The target is an Rrf2 family transcriptional regulator from Bacteroidota.

Target sequence: MNARFQIAVHILTLLYHANGEVYSSDFISGSVNANPALIRKELSNLRKHGLIESKEGKTGGYTLSKSAGLITLADIYNAVKPASPLGLAKNQPHPECLVGKQVNKHISVLYQDIDHNITQQLDSITLADFGKKFA

Starting minibinder: SNEADEEIEEFMEFIIDFAASGDLDDDDLEELFRELMKLMKRKGASDGEIKKRLLQVIDRLKEAGVSDKMIKKLKKMVNQ

All structures and outcomes here are model predictions rather than experimental results.

## Design 1: Asp17 to Glu

Asp17, on the binder's first helix, only grazed target Met1 before being swapped to Glu. Predicted affinity stayed about level with the starting design, which remained the working design. Glu17 reached target Asn2, Ala3 and Arg4 and hydrogen-bonded to the Arg4 backbone. Elsewhere one backbone hydrogen bond formed and another broke, so the extra contacts brought no clear benefit.

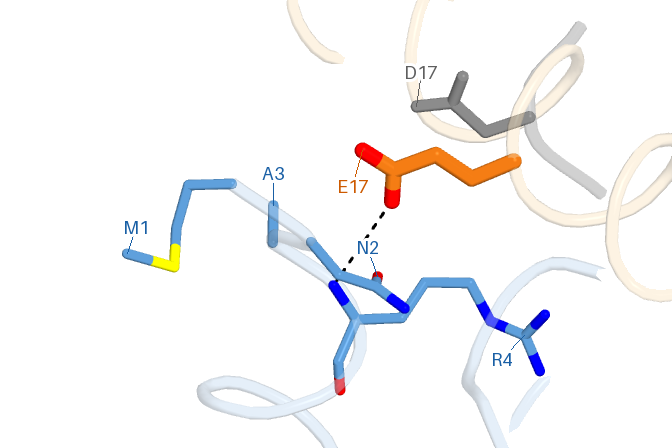
Asp17 to Glu, with the old side chain gray, the new one orange, and target Met1, Asn2, Ala3 and Arg4 blue. The close-ups each come from a single predicted structure, whose polar contacts are dashed; the discussion ignores those that don't recur across predictions.

## Design 2: Phe11 to Tyr

Phe11 to Tyr added a hydroxyl to a first-helix ring resting against target Asn35 and Leu38. The swap made the binder less potent in the prediction and was dropped. Tyr11 touched the same residues, so the contacts did not explain the loss.

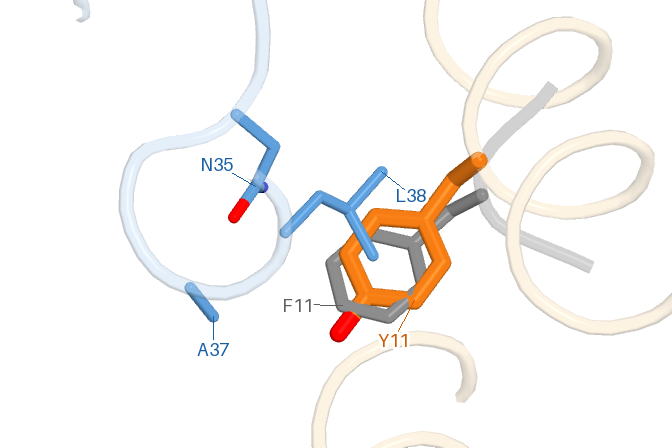
Phe11 to Tyr beside target Asn35, Ala37 and Leu38.

## Design 3: Asp23 to Gln

Asp23, in the loop after the binder's first helix, formed a salt bridge with target Arg4, made a backbone hydrogen bond to Lys41 and touched Asn45. The binder with Asp23 to Gln was predicted to outbind the working design and replaced it.

Gln23 kept the Lys41 bond and hydrogen-bonded to target Arg4, Asn45 and the Ala79 backbone. A longer side chain that both donates and accepts hydrogen bonds probably suited these partners better than a short carboxylate.

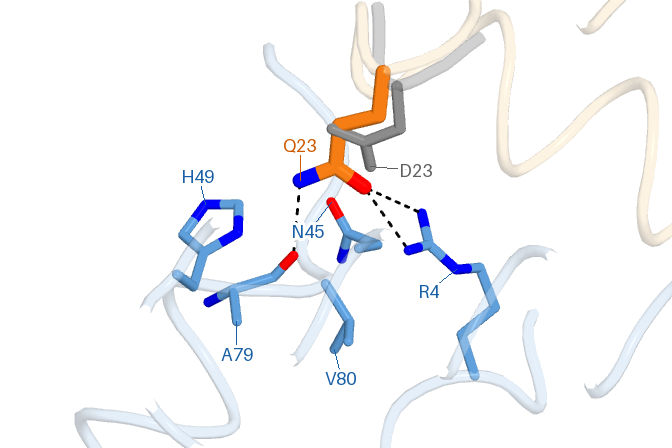
Asp23 to Gln among target Arg4, Asn45 and Ala79.

## Design 4: Phe14 to Val

Phe14 to Val shrank a first-helix residue lying against target Arg4, Ile7 and Leu38. The variant was expected to bind about as tightly as the working design and was not kept. Val14 retained only Leu38, but new salt bridges, from binder Asp17 to target Arg4 and binder Glu31 to target Arg40, may have compensated.

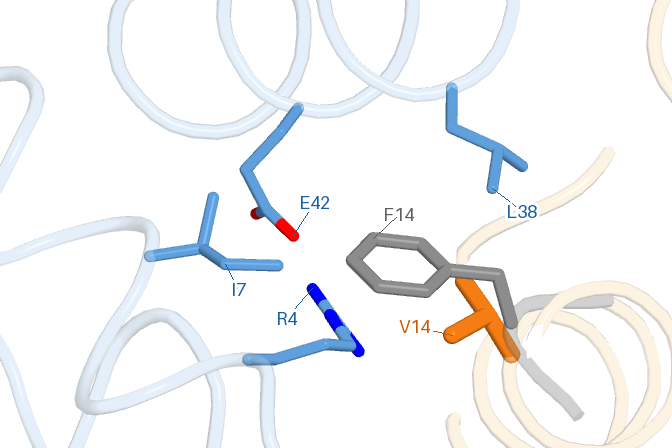
Phe14 to Val near target Arg4, Ile7 and Leu38.

## Design 5: Asp17 to Asn

Binder Asp17 now rested against target Asn2 and Arg4. Carrying Asp17 to Asn, the binder was predicted to be much like the working design, so Asp stayed. Asn17 hydrogen-bonded to target Arg4 and the Met1 backbone, suggesting that a neutral polar group could stand in for the charge.

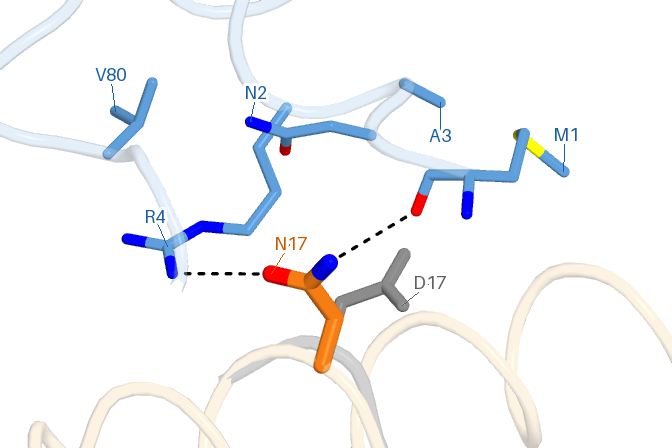
Asp17 to Asn beside target Met1, Asn2 and Arg4.

## Design 6: Phe18 to Gln

Phe18 to Gln replaced a first-helix ring nestled among target Arg4, Lys41, Glu42 and Asn45. Predicted affinity sank far below that of the working design, and the variant could not be placed reliably on the target. Those target residues have polar tips but hydrocarbon stems, which probably favored a broad nonpolar ring over an amide.

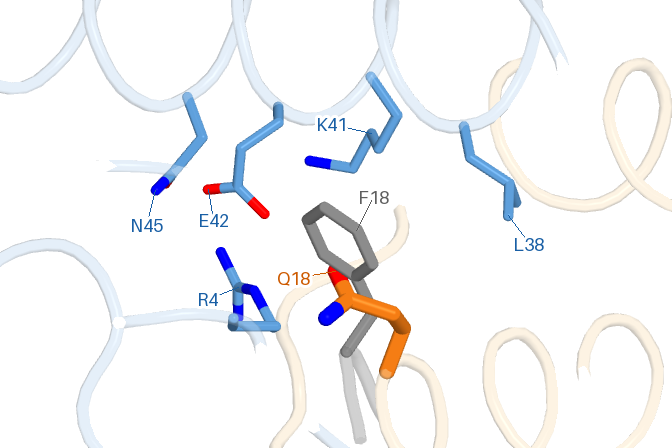
Phe18 to Gln among target Arg4, Lys41, Glu42 and Asn45.

## Design 7: Positions 11, 18, 23 and 39

This design combined Phe11 to Tyr, Phe18 to Lys, Gln23 to Asn and Leu39 to Ile. The first three altered two packing rings and the loop's hydrogen bonder, while second-helix Leu39 merely brushed target Asn35. Together they rendered the binder far less potent in the model, with no trustworthy binding arrangement. Lys18 near target Arg4 and Lys41 was a plausible culprit, though it was not isolated.

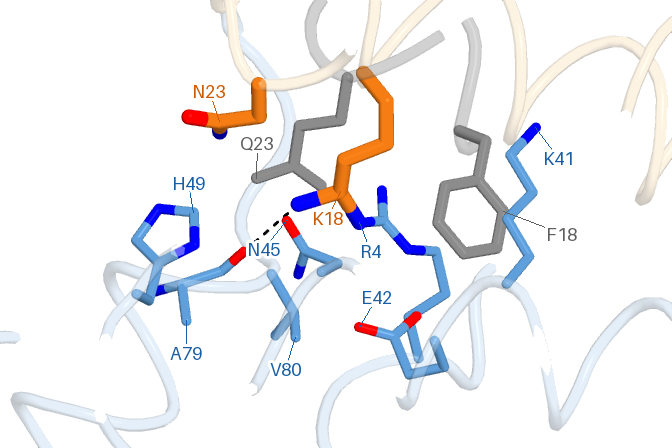
Gln23 to Asn and Phe18 to Lys near target Arg4, Lys41 and Asn45.

## Design 8: Positions 18, 23, 32 and 35

Phe18 to Glu and Gln23 to Asn, both facing target Arg4, came with Leu32 to Ser and Glu35 to Tyr, at second-helix positions touching target Ala37. This binder was predicted to underperform the working design badly, and its placement was uncertain. Lost nonpolar packing may have contributed, but no single swap could be blamed.

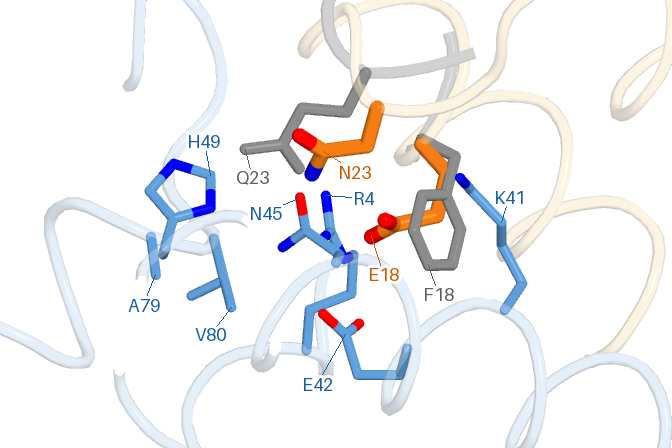
Gln23 to Asn and Phe18 to Glu, overlaid on the earlier pose near target Arg4, Lys41 and Glu42.

## Design 9: Asp17 to Lys

Asp17 to Lys reversed a binder charge lying against target Asn2 and Arg4. The variant was expected to bind much more weakly than the working design. No dependable complex emerged, but since Glu and Asn had been tolerated, repulsion from target Arg4 was a reasonable inference.

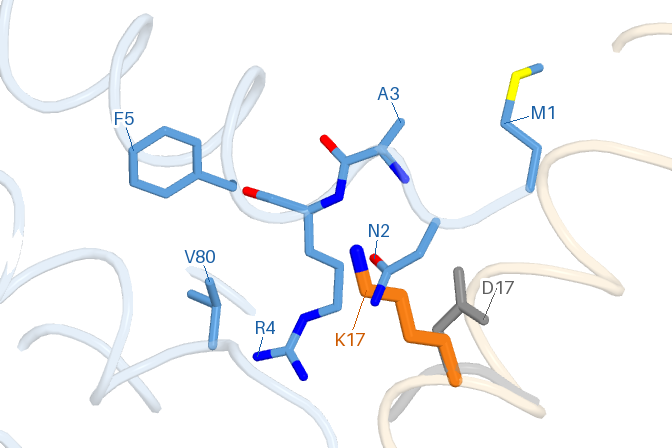
Asp17 to Lys, overlaid on the earlier pose beside target Met1, Asn2 and Arg4.

## Design 10: Phe11 to Tyr with Gln23

Binder Phe11 touched target Asn35, Ala37 and Leu38 in the Gln23 background. Carrying Phe11 to Tyr, the binder was computed to be weaker than the working design. Tyr11 lost Ala37, but the earlier Tyr variant had suffered without losing a contact. The cost of partly burying a hydroxyl could account for both results.

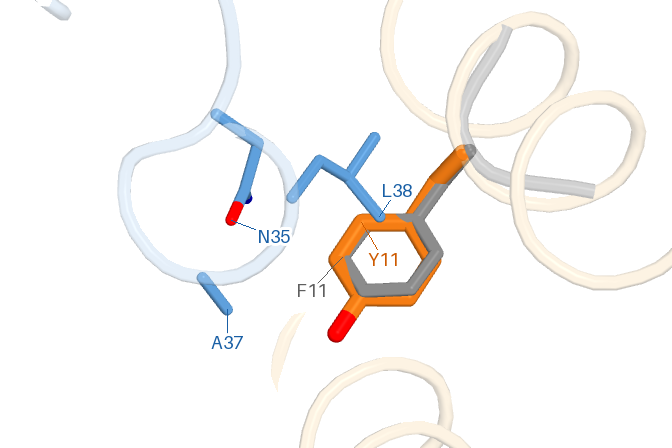
Phe11 to Tyr against target Asn35, Ala37 and Leu38.

## Design 11: Ser21 to Ala

Ser21 to Ala removed a hydroxyl, late in the first helix, that hydrogen-bonded to target Arg4. Predicted affinity rose above that of the working design, and the swap was carried forward. Ala21 only skimmed target Arg4 and Val80 through Ala83, so the contacts offered little explanation. Alanine's helix preference and easier burial may have outweighed the lost bond.

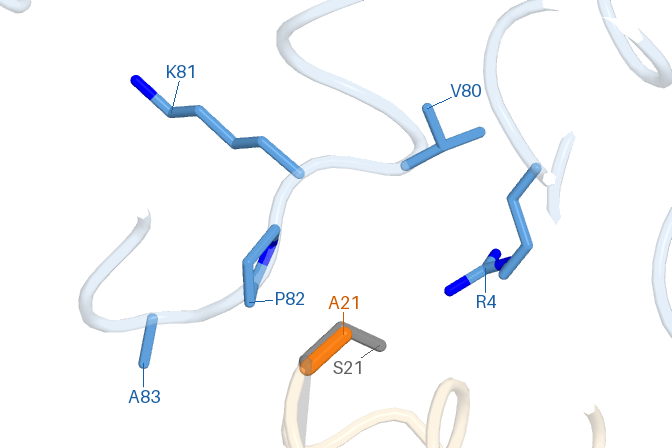
Ser21 to Ala near target Arg4 and Val80 through Ala83.

## Design 12: Positions 17, 20, 32 and 39

The swaps were Asp17 to Glu, Ala20 to Gln, Leu32 to Lys and Leu39 to Tyr. Asp17 touched target Asn2 and Arg4, first-helix Ala20 shared a backbone hydrogen bond with target Ala83, and both leucines made glancing contacts. The set left the binder far less potent in the prediction, without a credible pose. Glu17 had been tolerated alone, so suspicion fell on the others, including Lys32 near target Lys41.

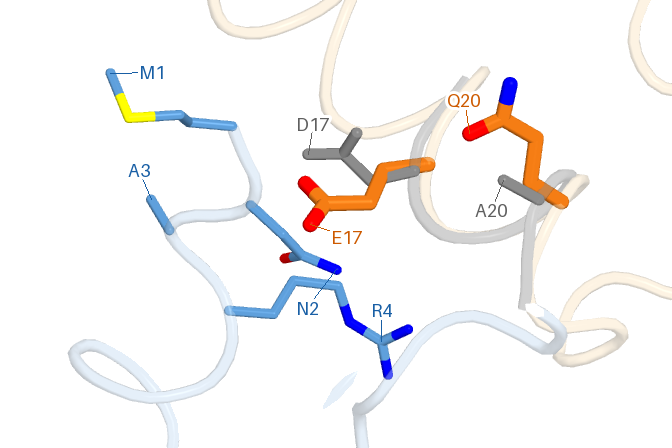
Asp17 to Glu and Ala20 to Gln, overlaid on the earlier pose beside target Met1 through Arg4.

## Design 13: Positions 7, 11, 17 and 32

Glu7 to Arg, at a first-helix position grazing target Asn35, joined Phe11 to Arg, Asp17 to Ser and Leu32 to Phe. Phe11 had covered target Asn35, Ala37 and Leu38. The resulting binder was predicted to fall far short of the working design.

Arg7 found no steady partner, and Arg11 hardly reached the target. Ser17 hydrogen-bonded to target Asn2, and Phe32 met target Leu38. Lost packing at position 11 probably mattered, although the four effects could not be separated.

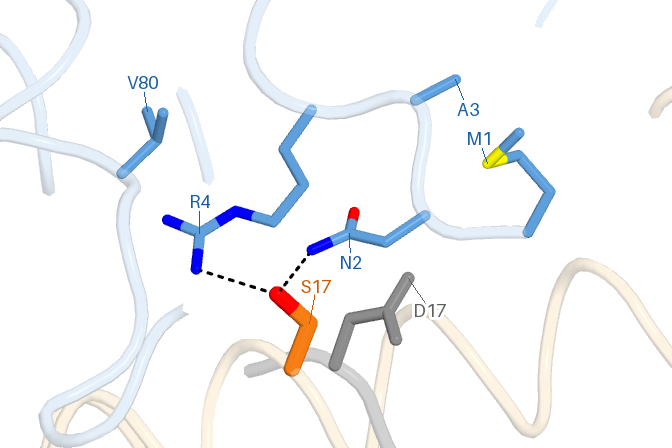
Asp17 to Ser beside target Asn2 and Arg4.

## Design 14: Glu10 to Gln

Glu10 to Gln neutralized a first-helix residue in faint contact with target Leu38. The variant was expected to bind about as tightly as the working design and was set aside. Gln10 brushed target Asn33, Ala34 and Leu38, probably too lightly to matter.

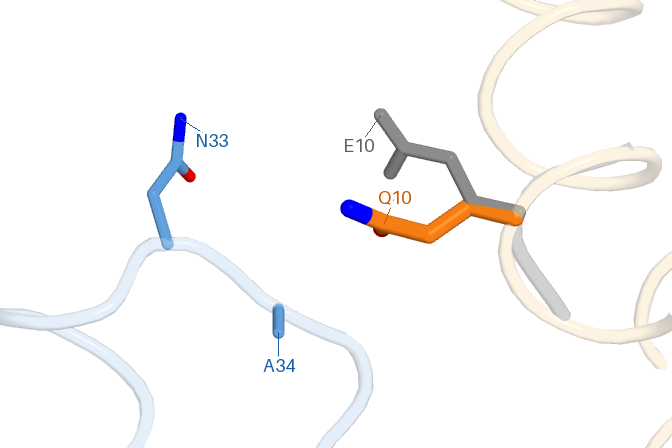
Glu10 to Gln near target Asn33 and Ala34.

## Design 15: Positions 10, 14, 15 and 17

The first helix received Glu10 to Gln, Phe14 to Val, Ile15 to Met and Asp17 to Glu. Phe14 had touched target Arg4, Ile7 and Leu38, and Asp17 target Asn2 and Arg4, while the other two made little or no contact. With these swaps, the binder was predicted to be stronger than the working design, and all four were kept.

Glu17 hydrogen-bonded to the backbone of target Ala3 and Arg4, at the start of a helix, where exposed NH groups generally welcome a carboxylate. Val14 lay against target Arg4 and Leu38, Met15 grazed Leu38, and binder Glu63 gained a salt bridge to target Lys90. Three swaps had made little difference singly and Met15 was never tried alone, so the gain could be credited only to the combination.

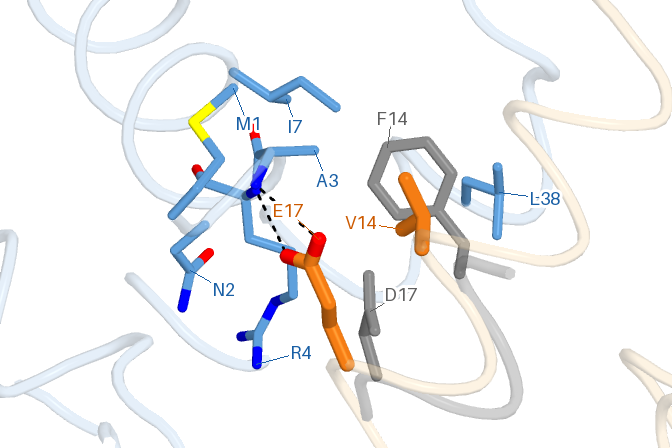
Asp17 to Glu and Phe14 to Val near target Ala3, Arg4, Ile7 and Leu38.

## Design 16: Gln23 to Glu

Gln23 to Glu put a charge on the loop residue bonded to target Arg4, Lys41, Asn45 and Ala79. Predicted affinity fell far below that of the working design. Glu23 formed a salt bridge with Arg4 and kept the Lys41 bond, but lost Asn45 and Ala79. Since Glu has nearly the same shape as Gln, the missing hydrogen-bond donor was the likely cause, consistent with Asp also faring worse here.

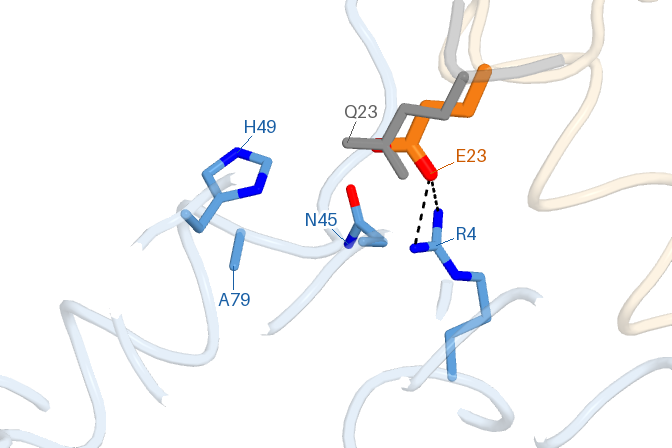
Gln23 to Glu among target Arg4, Asn45 and Ala79.

## Design 17: Phe18 to Leu

Binder Phe18 sat against target Arg4, Lys41 and Glu42. The binder with Phe18 to Leu was predicted to underperform the working design by a wide margin. Leu18 held only Arg4, and the backbone hydrogen bonds to target Ala83 and Lys41 disappeared. Being nonpolar was apparently not enough, and the ring's breadth probably helped seat its neighbors.

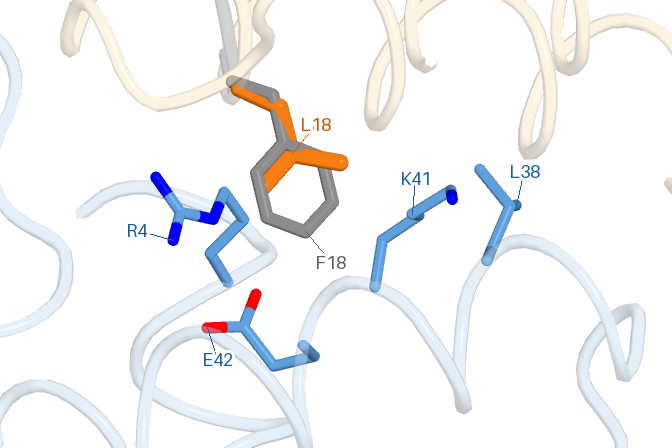
Phe18 to Leu among target Arg4, Lys41 and Glu42.

## Design 18: Positions 56, 57, 59 and 78

Gln56 to Glu, Val57 to Leu and Asp59 to Ser in the third helix, plus Val78 to Ala in the fourth, changed residues without steady target contacts. Expected binding roughly equaled that of the working design, which was retained. The new residues also stayed off the target. Binder Glu63 lost its salt bridge to target Lys90, suggesting that this contact was dispensable.

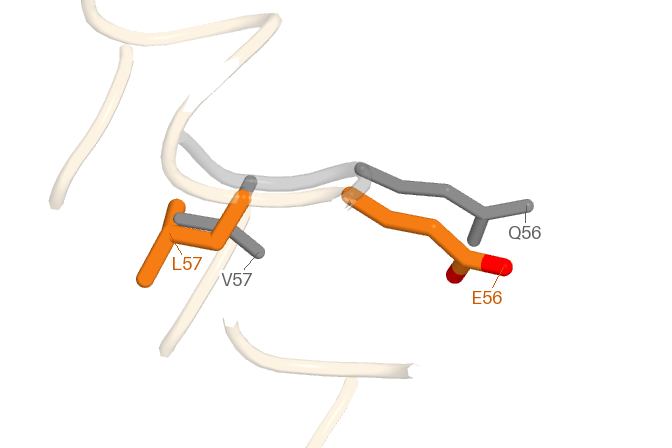
Gln56 to Glu and Val57 to Leu, with no target residue close enough to draw.

## Design 19: Positions 11, 14, 23 and 35

Phe11 to Lys, Val14 to Leu, Gln23 to Tyr and Glu35 to Leu altered the packing around target Ala37 and Leu38 and the loop's hydrogen bonds. Carrying them, the binder was predicted to be far weaker than the working design, with no reliable placement. Losing Phe11 and Gln23 together was a plausible cause, though neither swap was isolated.

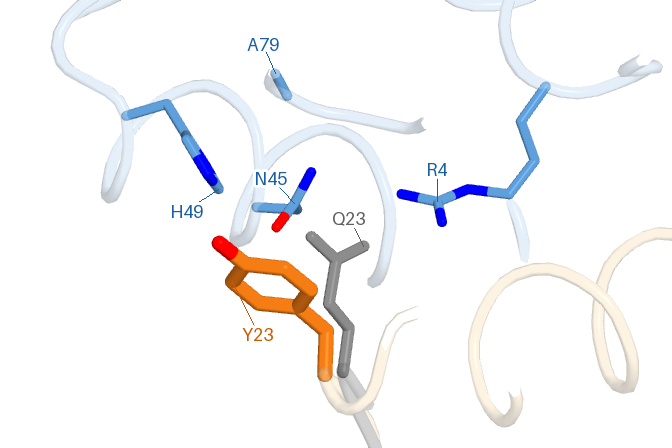
Gln23 to Tyr, overlaid on the earlier pose near target Arg4, Asn45 and Ala79.

## What the predictions favored

Design 15 was the best overall, predicted to bind far better than the start. It carried Glu10 to Gln, Phe14 to Val, Ile15 to Met, Asp17 to Glu, Ser21 to Ala and Asp23 to Gln.

Final sequence: SNEADEEIEQFMEVMIEFAAAGQLDDDDLEELFRELMKLMKRKGASDGEIKKRLLQVIDRLKEAGVSDKMIKKLKKMVNQ

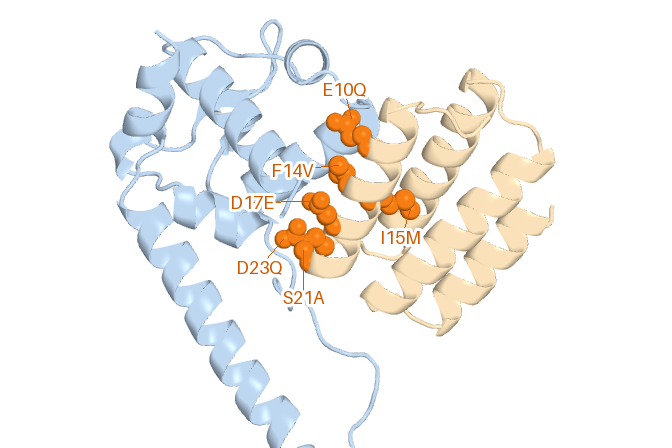
The final complex, with the target pale blue, the binder pale orange and the changed side chains as orange spheres.

The predictions favored a binder whose first helix and following loop surrounded target Arg4 and covered Leu38 and Lys41. The clearest preferences were for Phe11 and Phe18 as nonpolar rings, and for Gln23 as a neutral hydrogen-bond donor and acceptor. Ala was preferred to Ser at position 21, while position 14 accepted Phe or Val and position 17 accepted Asp, Asn or Glu. Binder Leu24 and Asp28 against target Lys41, and binder Leu32 and Glu35 against target Ala37, lined the interface but were never varied alone.

The choices to avoid were Tyr at 11, Lys at 17, Gln or Leu at 18, and an acid at 23, even though it offered a salt bridge to target Arg4.